A tryptophan on a helix is the most distinctive residue of this site on a toxin from Polymorphobacter. The largely helical surface around it mixes aliphatic side chains with charged ones, several of them acidic. The binder is a 119-residue nanobody, numbered sequentially along its chain and not by an antibody scheme. All structures and binding changes described here are computational predictions, not observations.

Target sequence: MTRYILSPLARADLDNIWEHTTKRWDDDQAETYLRMIQAAIDAVAANPRLGRLYDKVRAGYRRYRAGSHLIMYRETSDAIDIVRVLHEKMDIGSHLPDLS

Starting design: QVKLQESGGGLVQPGESLTLSCAVSVRGSRYYILGWYRQAPGKQREMVASIAGDGSTDYLDSVKGRFTVSRDNTKNTVKLQMNSLKPEDTAIYYCNARHAFTILRRDYWGQGTQVTVSS

The two are predicted to dock like this:
Amino acid sequence: MTRYILSPLARADLDNIWEHTTKRWDDDQAETYLRMIQAAIDAVAANPRLGRLYDKVRAGYRRYRAGSHLIMYRETSDAIDIVRVLHEKMDIGSHLPDLS
Amino acid sequence: QVKLQESGGGLVQPGESLTLSCAVSVRGSRYYILGWYRQAPGKQREMVASIAGDGSTDYLDSVKGRFTVSRDNTKNTVKLQMNSLKPEDTAIYYCNARHAFTILRRDYWGQGTQVTVSS
Repeated sequence: MTRYILSPLARADLDNIWEHTTKRWDDDQAETYLRMIQAAIDAVAANPRLGRLYDKVRAGYRRYRAGSHLIMYRETSDAIDIVRVLHEKMDIGSHLPDLS
Repeated sequence: QVKLQESGGGLVQPGESLTLSCAVSVRGSRYYILGWYRQAPGKQREMVASIAGDGSTDYLDSVKGRFTVSRDNTKNTVKLQMNSLKPEDTAIYYCNARHAFTILRRDYWGQGTQVTVSS
């Protein structure tokens, strides 16, 4: 059984996605998008191997696509750490924190 | 941004009624769970009543049947009707808003309004 934790940066990412989508789309479209992101997070928490390994850039990271965003996460001893939720066009490596 | 402003607190006698009101400034208010919490001196803040966007409610057991929470999405207000007030209801009452999505969940709080029921 695997739970997830949203890092402070991931929480800020999600807040920004909500704000951007509600400005760009109507509220129902924004809700649909955020529900899809929630479902993607739940999916990787239930099966951490769903995301692709991102070891070439940062050891231990996996990424999982949710719409136009990538969920960047890593597995800890008893949870999934959701580290960032970044737009697919961003330079992902430069936005991952230096976690040790 | 979410902004909350309470009103309607005051000093009353046991058995009397008060209505608290909270003006909620938020985009897409129906996606927020609105509610009332209270904190008495020396005690932890506790949930008193909540109301979701679909109108479903939840209450602290000790206020069930005496307090009624309601919301008006047209005016963006949430109200707490407090009947049969008791000295134990004395507290600062806080309006709260929380986004319904778990991944967006944060608590937003008003400044509080004092309710005092004389003993």

In the starting design, CDR3 makes mostly nonpolar contacts through H99, F101, I103 and L104, while R106 pairs with target D15. CDR1 makes polar contacts through R27, R30 and Y31. Each round alters the best design so far, called the current lead.

Round 1 tries Y31G; binding to the target drops, per the model. In CDR1, Y31 hydrogen-bonds to target D28 and E31 and packs against E31. The variant cannot be placed reliably, perhaps because glycine offers no side chain to these acids and loosens the loop.

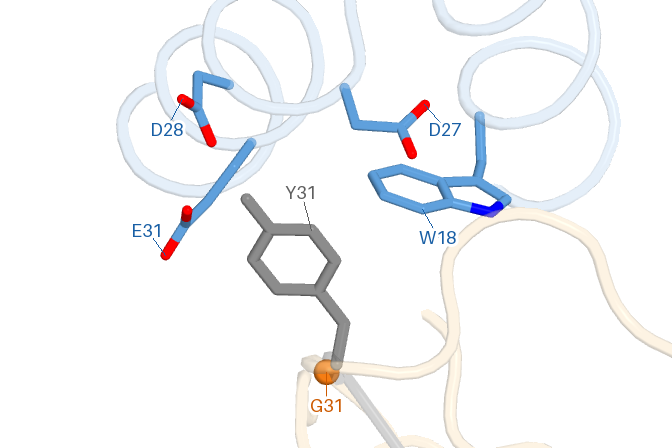
Y31G laid onto the earlier pose near target W18, D28 and E31, with the old side chain gray, the new residue orange and target residues blue. The close-ups each come from a single predicted structure, whose polar contacts are dashed; the text goes by what most predictions agree on, which may be fewer bonds.

Carrying G28R/Y31D/F101R in round 2, the binder is predicted to attach less firmly. G28 only grazes target D27, Y31 bonds to the acidic patch, and F101 in CDR3 rests on target E31, L34 and R35. No dependable pose emerges. Aspartate beside acids and arginine beside target R35 could each repel, but their effects cannot be separated.

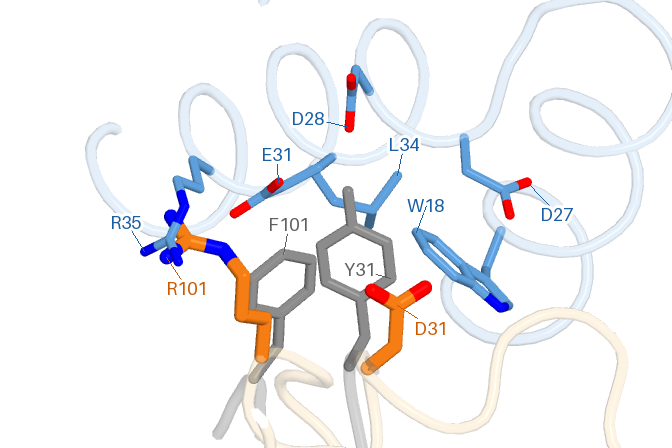
F101R and Y31D laid onto the earlier pose, with target D28, E31, L34 and R35.

Round 3 evaluates R30F/F101Y/L104I, and the prediction is strongly unfavorable. The changes remove the salt bridge from R30 in CDR1 to target D28, add a hydroxyl to the F101 ring, and reshape L104, which packs on target L14, W18 and L34. The binding geometry becomes uncertain, and any of the three could be responsible.

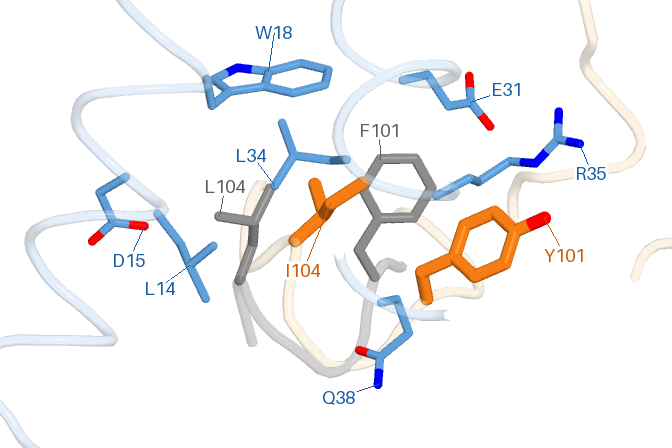
F101Y and L104I with target L14, W18, E31, L34 and R35.

With R106P in round 4, modelled binding falls. The salt bridge from this CDR3 arginine to target D15 cannot form, and the model finds no convincing arrangement. Proline also restricts the backbone, so the cost may come from loop distortion and not just the lost charge.

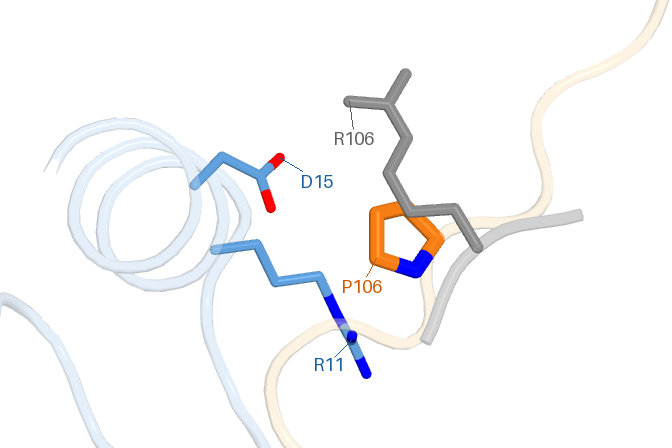
R106P with target R11 and D15.

The R27I/Y31D/R105T binder of round 5 is expected to hold the target less firmly. In the current lead, R27 in CDR1 hydrogen-bonds to the backbone of target T22, and R105 in CDR3 brushes target R11. The variant strips both positive charges and again puts an acid at position 31. Its placement is unresolved, as is each change's share of the loss.

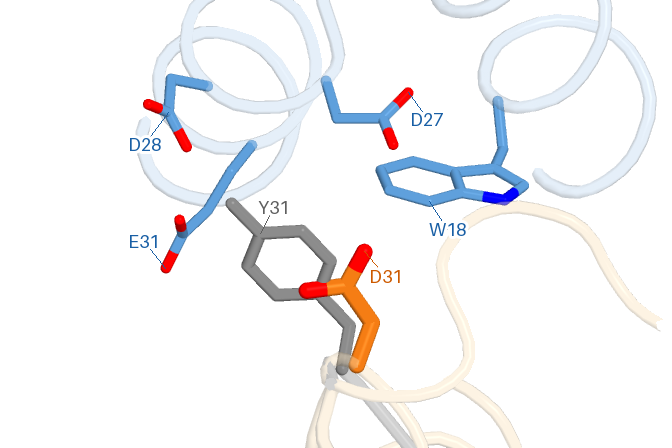
Y31D laid onto the earlier pose, with target W18, D27, D28 and E31.

For Y32L in round 6, the computed effect is about neutral. This CDR1 tyrosine only skims target W18, and leucine keeps no steady contact, while binder Y31 gains packing on target D28. There appears to be little to lose here at this stage, and Y32 stays.

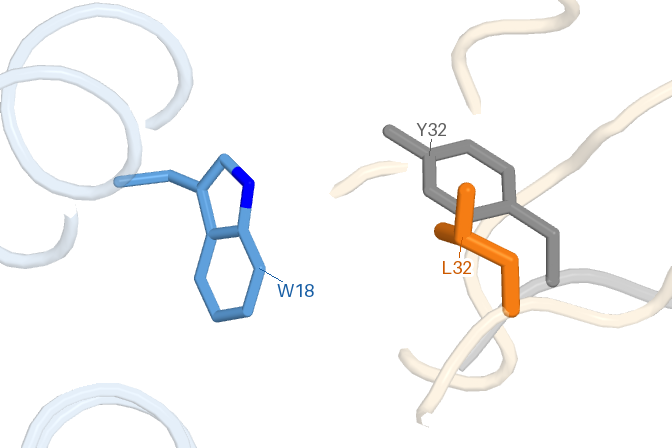
Y32L with target W18.

Round 7 tries H99N; predicted binding holds roughly steady. H99 in CDR3 packs against target W18, which the smaller asparagine hardly reaches. Binder R27 gains packing on target T22, which may offset a modest loss. The starting design remains the current lead.

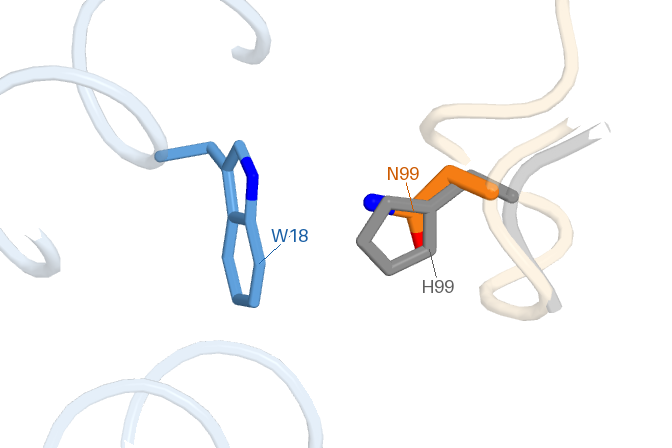
H99N with target W18.

Carrying H99Y/T102I/L104I in round 8, the binder attaches less firmly in the model. All three lie in CDR3, with H99 against target W18, T102 lightly touching target Y4 and Q38, and L104 on the nonpolar patch. No trustworthy pose results, so the cause is unclear, although L104I is shared with round 3.

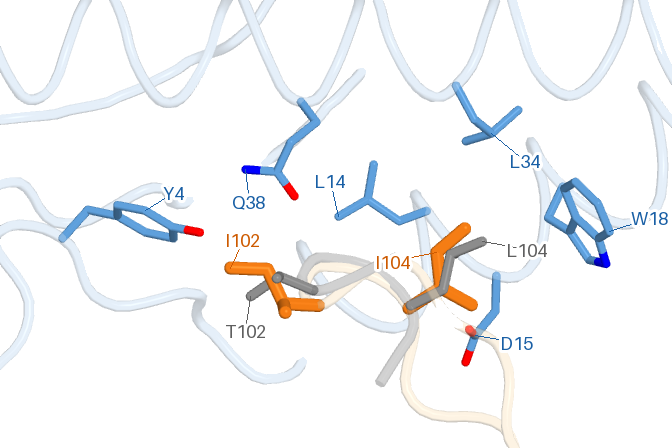
L104I and T102I with target Y4, L14, W18, L34 and Q38.

Round 9 evaluates Y31D alone, and the predicted effect is unfavorable. A hydrogen-bond donor facing target D28 and E31 becomes another carboxylate, and the complex is no longer well defined. Repulsion is a likely cause, and this change may have contributed in rounds 2 and 5.

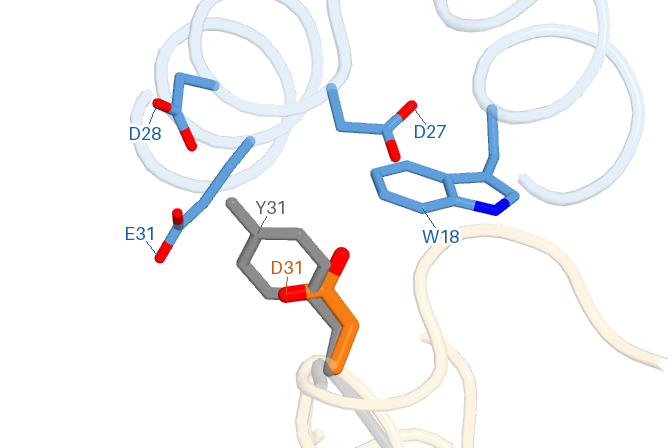
Y31D laid onto the earlier pose, beside target D27, D28 and E31.

With R30K in round 10, modelled binding is essentially unchanged. Lysine preserves the CDR1 salt bridge to target D28, suggesting that either positive side chain serves. The current lead keeps R30.

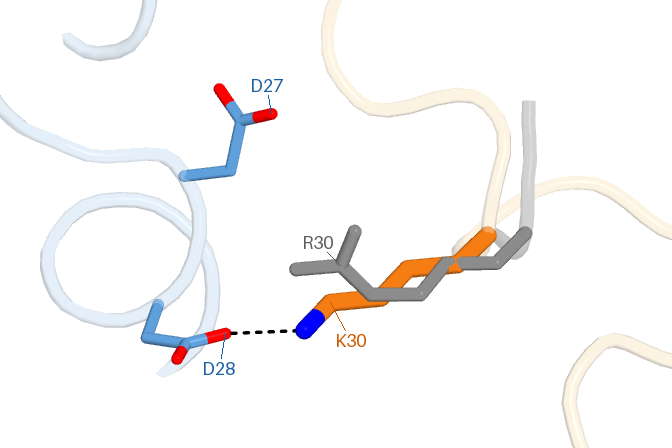
R30K with target D27 and D28.

The F101D binder of round 11 is predicted to attach less firmly. The phenyl ring that lies on target E31, L34 and R35 gives way to a short acid, and the model cannot settle on a pose. Any attraction to R35 seems insufficient to repay lost nonpolar packing and a negative charge near E31.

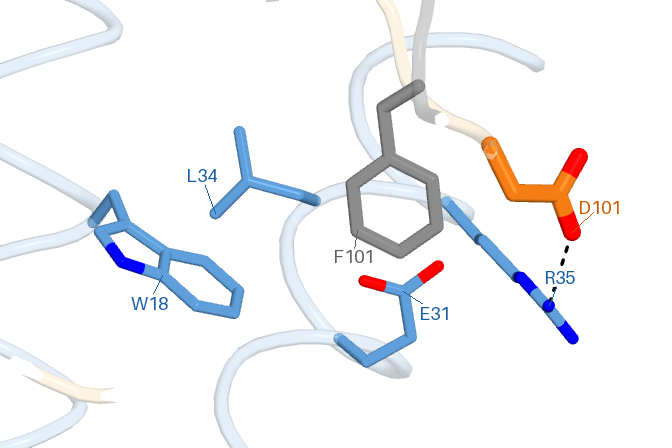
F101D with target W18, E31, L34 and R35.

For F101L in round 12, the computed effect is favorable. Leucine retains packing on target L34 and R35 but leaves E31. CDR1 also gains contacts: R27 packs on target T22, Y31 packs on target D28, and Y32 hydrogen-bonds to target W18. A smaller nonpolar side chain may let both loops seat more closely. This variant becomes the current lead.

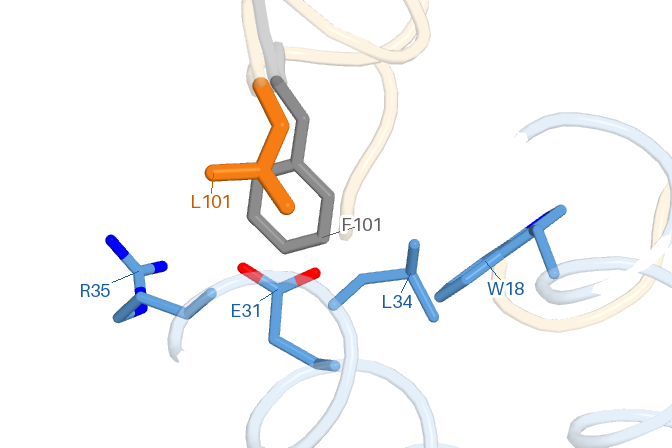
F101L with target W18, E31, L34 and R35.

Round 13 tries T102P; binding rises, per the model. In the current lead, T102 makes a backbone hydrogen bond to target Q38, whereas proline packs against that residue. Its ring may also stiffen CDR3 in a suitable shape between L101 and I103. The change is carried forward.

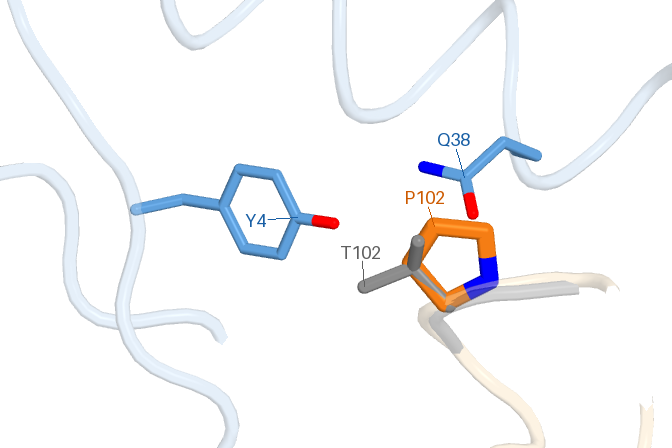
T102P with target Y4 and Q38.

Carrying S29F/Y31S/R106Q in round 14, the binder is expected to attach more firmly. Y31 has been packing on target D27, D28 and E31 and bonding to D28; serine instead packs on target W18 and hydrogen-bonds to E31. Position 29 in CDR1 goes from no steady contact to grazing target D27. Q106 gives up the salt bridge to target D15 and only brushes it and R11.

Elsewhere, binder I103 gains packing on target Y4, while hydrogen bonds from binder R27, G28 and H99 to target T22, D27 and E31, respectively, disappear. A closer fit may outweigh these losses, but no single change can be credited. All three enter the current lead.

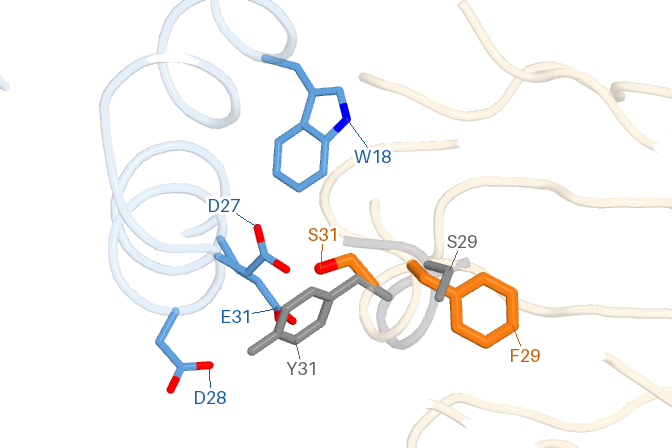
Y31S and S29F with target W18, D27, D28 and E31.

Round 15 evaluates R27E/F29L/L104Y, and the prediction is strongly unfavorable. R27 packs on target T22 and K23, F29 grazes target D27, and L104 adds a backbone hydrogen bond to target R11 to its nonpolar packing. The variant has no reliable pose. Crowding by tyrosine and charge reversal near the target's acids are both plausible causes.

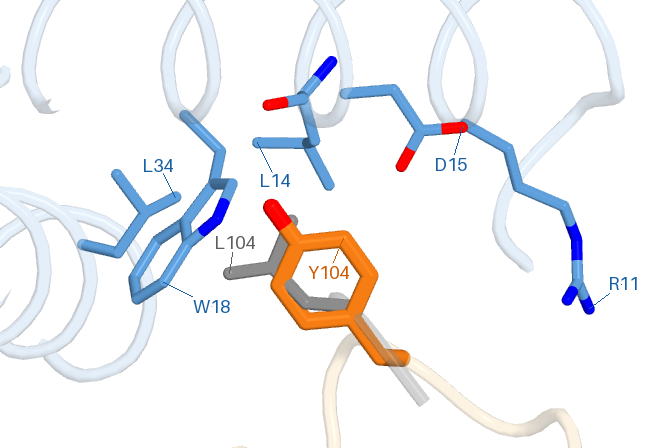
L104Y with target R11, L14, W18 and L34.

With L104I alone in round 16, modelled binding falls sharply. Isoleucine still packs on target W18 and L34 but loses L14 and the backbone bond to R11. Binder R105 now presses against the like-charged target R11, and binder Y32, L101 and I103 lose packing on target W18, Q38 and Y4, respectively. Branching nearer the backbone apparently unseats the loop, which may also help explain rounds 3 and 8.

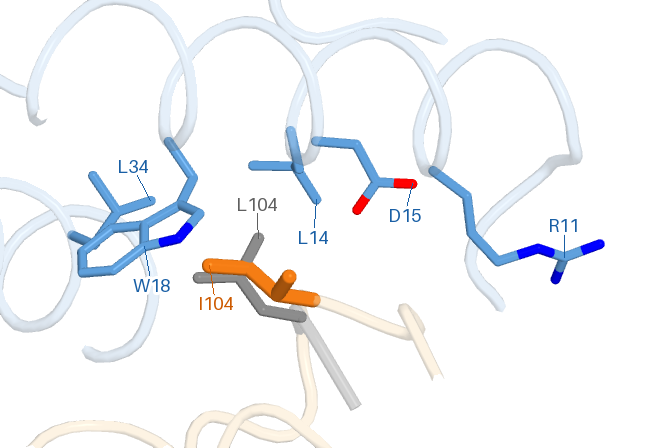
L104I with target R11, L14, W18 and L34.

The L101D binder of round 17 is predicted to attach far less firmly. L101 lies against target L34, R35 and Q38, and with aspartate the binder's position becomes indeterminate. As in round 11, a carboxylate seems a poor substitute for nonpolar packing here.

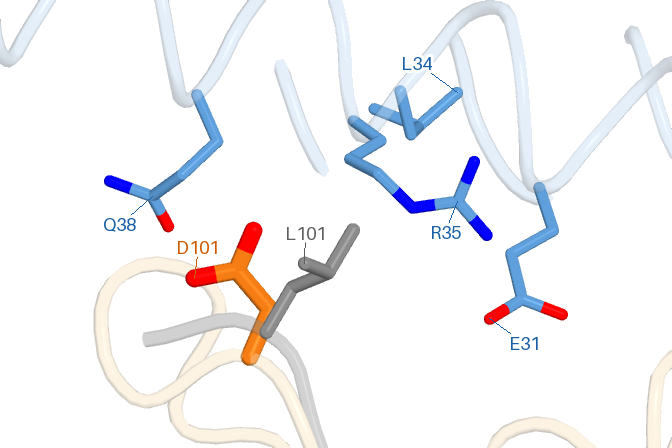
L101D laid onto the earlier pose, with target E31, L34, R35 and Q38.

For A52S/H99N/Q106R in round 18, the computed effect is unfavorable. Position 52 in CDR2 has no steady target contact before or after, and N99 largely withdraws from target W18. R106 restores the salt bridge to target D15, but binder R30 loses its own to target D28, and L101 and I103 lose packing on target Q38 and Y4. The recovered ion pair evidently does not compensate, although the responsible change is not isolated.

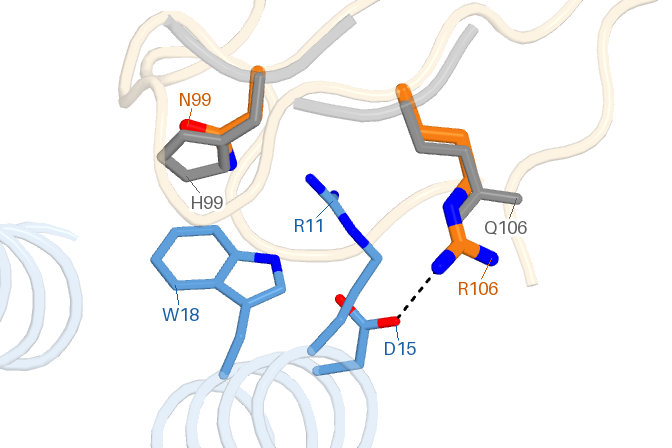
Q106R and H99N with target R11, D15 and W18.

Round 19 tries G28D; predicted binding drops steeply. This CDR1 glycine lightly touches target W18 and D27, whereas aspartate sits close to the like-charged target E31. Binder S31 and Y32 both lose their contacts with target W18. Repulsion, perhaps with the loss of glycine's backbone freedom, appears to displace the loop.

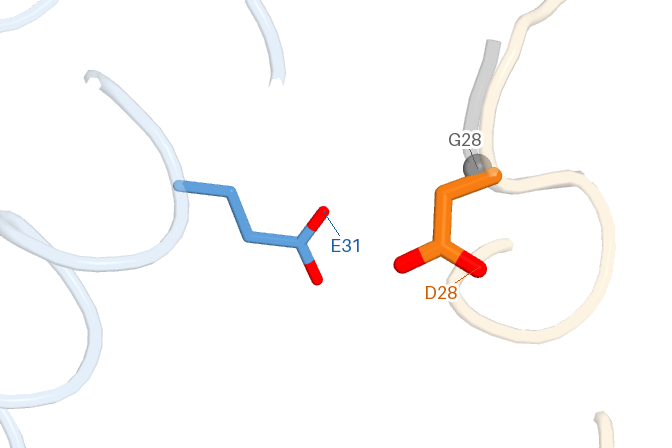
G28D beside target E31, with the old binder laid onto the new pose.

The best design overall is that of round 14, carrying S29F/Y31S/F101L/T102P/R106Q. It is predicted to bind far better than the starting design, and its modelled interface is confident.

Final design: QVKLQESGGGLVQPGESLTLSCAVSVRGFRSYILGWYRQAPGKQREMVASIAGDGSTDYLDSVKGRFTVSRDNTKNTVKLQMNSLKPEDTAIYYCNARHALPILRQDYWGQGTQVTVSS

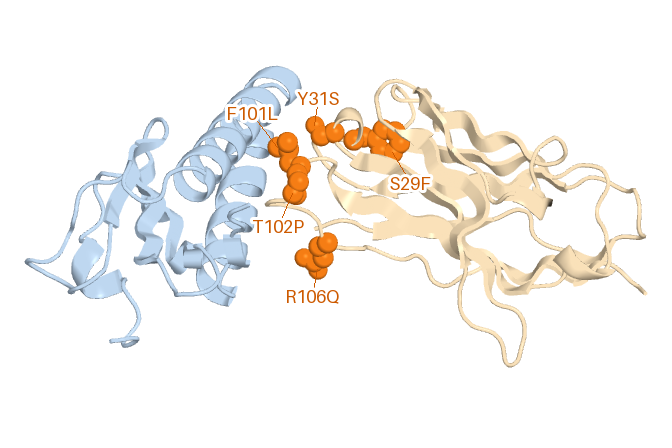
The final complex, with the target pale blue, the binder pale orange and side chains that differ from the start as orange spheres.

The predictions favor a closely fitted, nonpolar CDR3. Leucine suits binder position 101, against target L34, R35 and Q38, and proline suits 102, against Q38. I103, never varied, spans target Y4, L6, L14, I37 and Q38. Position 104 favors leucine specifically, against target L14, W18 and L34, while the backbone at 104 and 105 bonds to target R11. The salt bridge from position 106 to target D15 appears dispensable.

Around target W18, the favored design places S31, Y32 and H99, with R27 nearby on target T22 and K23. At the acidic patch, the predictions favor arginine or lysine at binder position 30 and a neutral hydrogen-bond donor at 31, with glycine retained at 28. They disfavor aspartate at 28, 31 or 101, glycine at 31, isoleucine at 104 and proline at 106.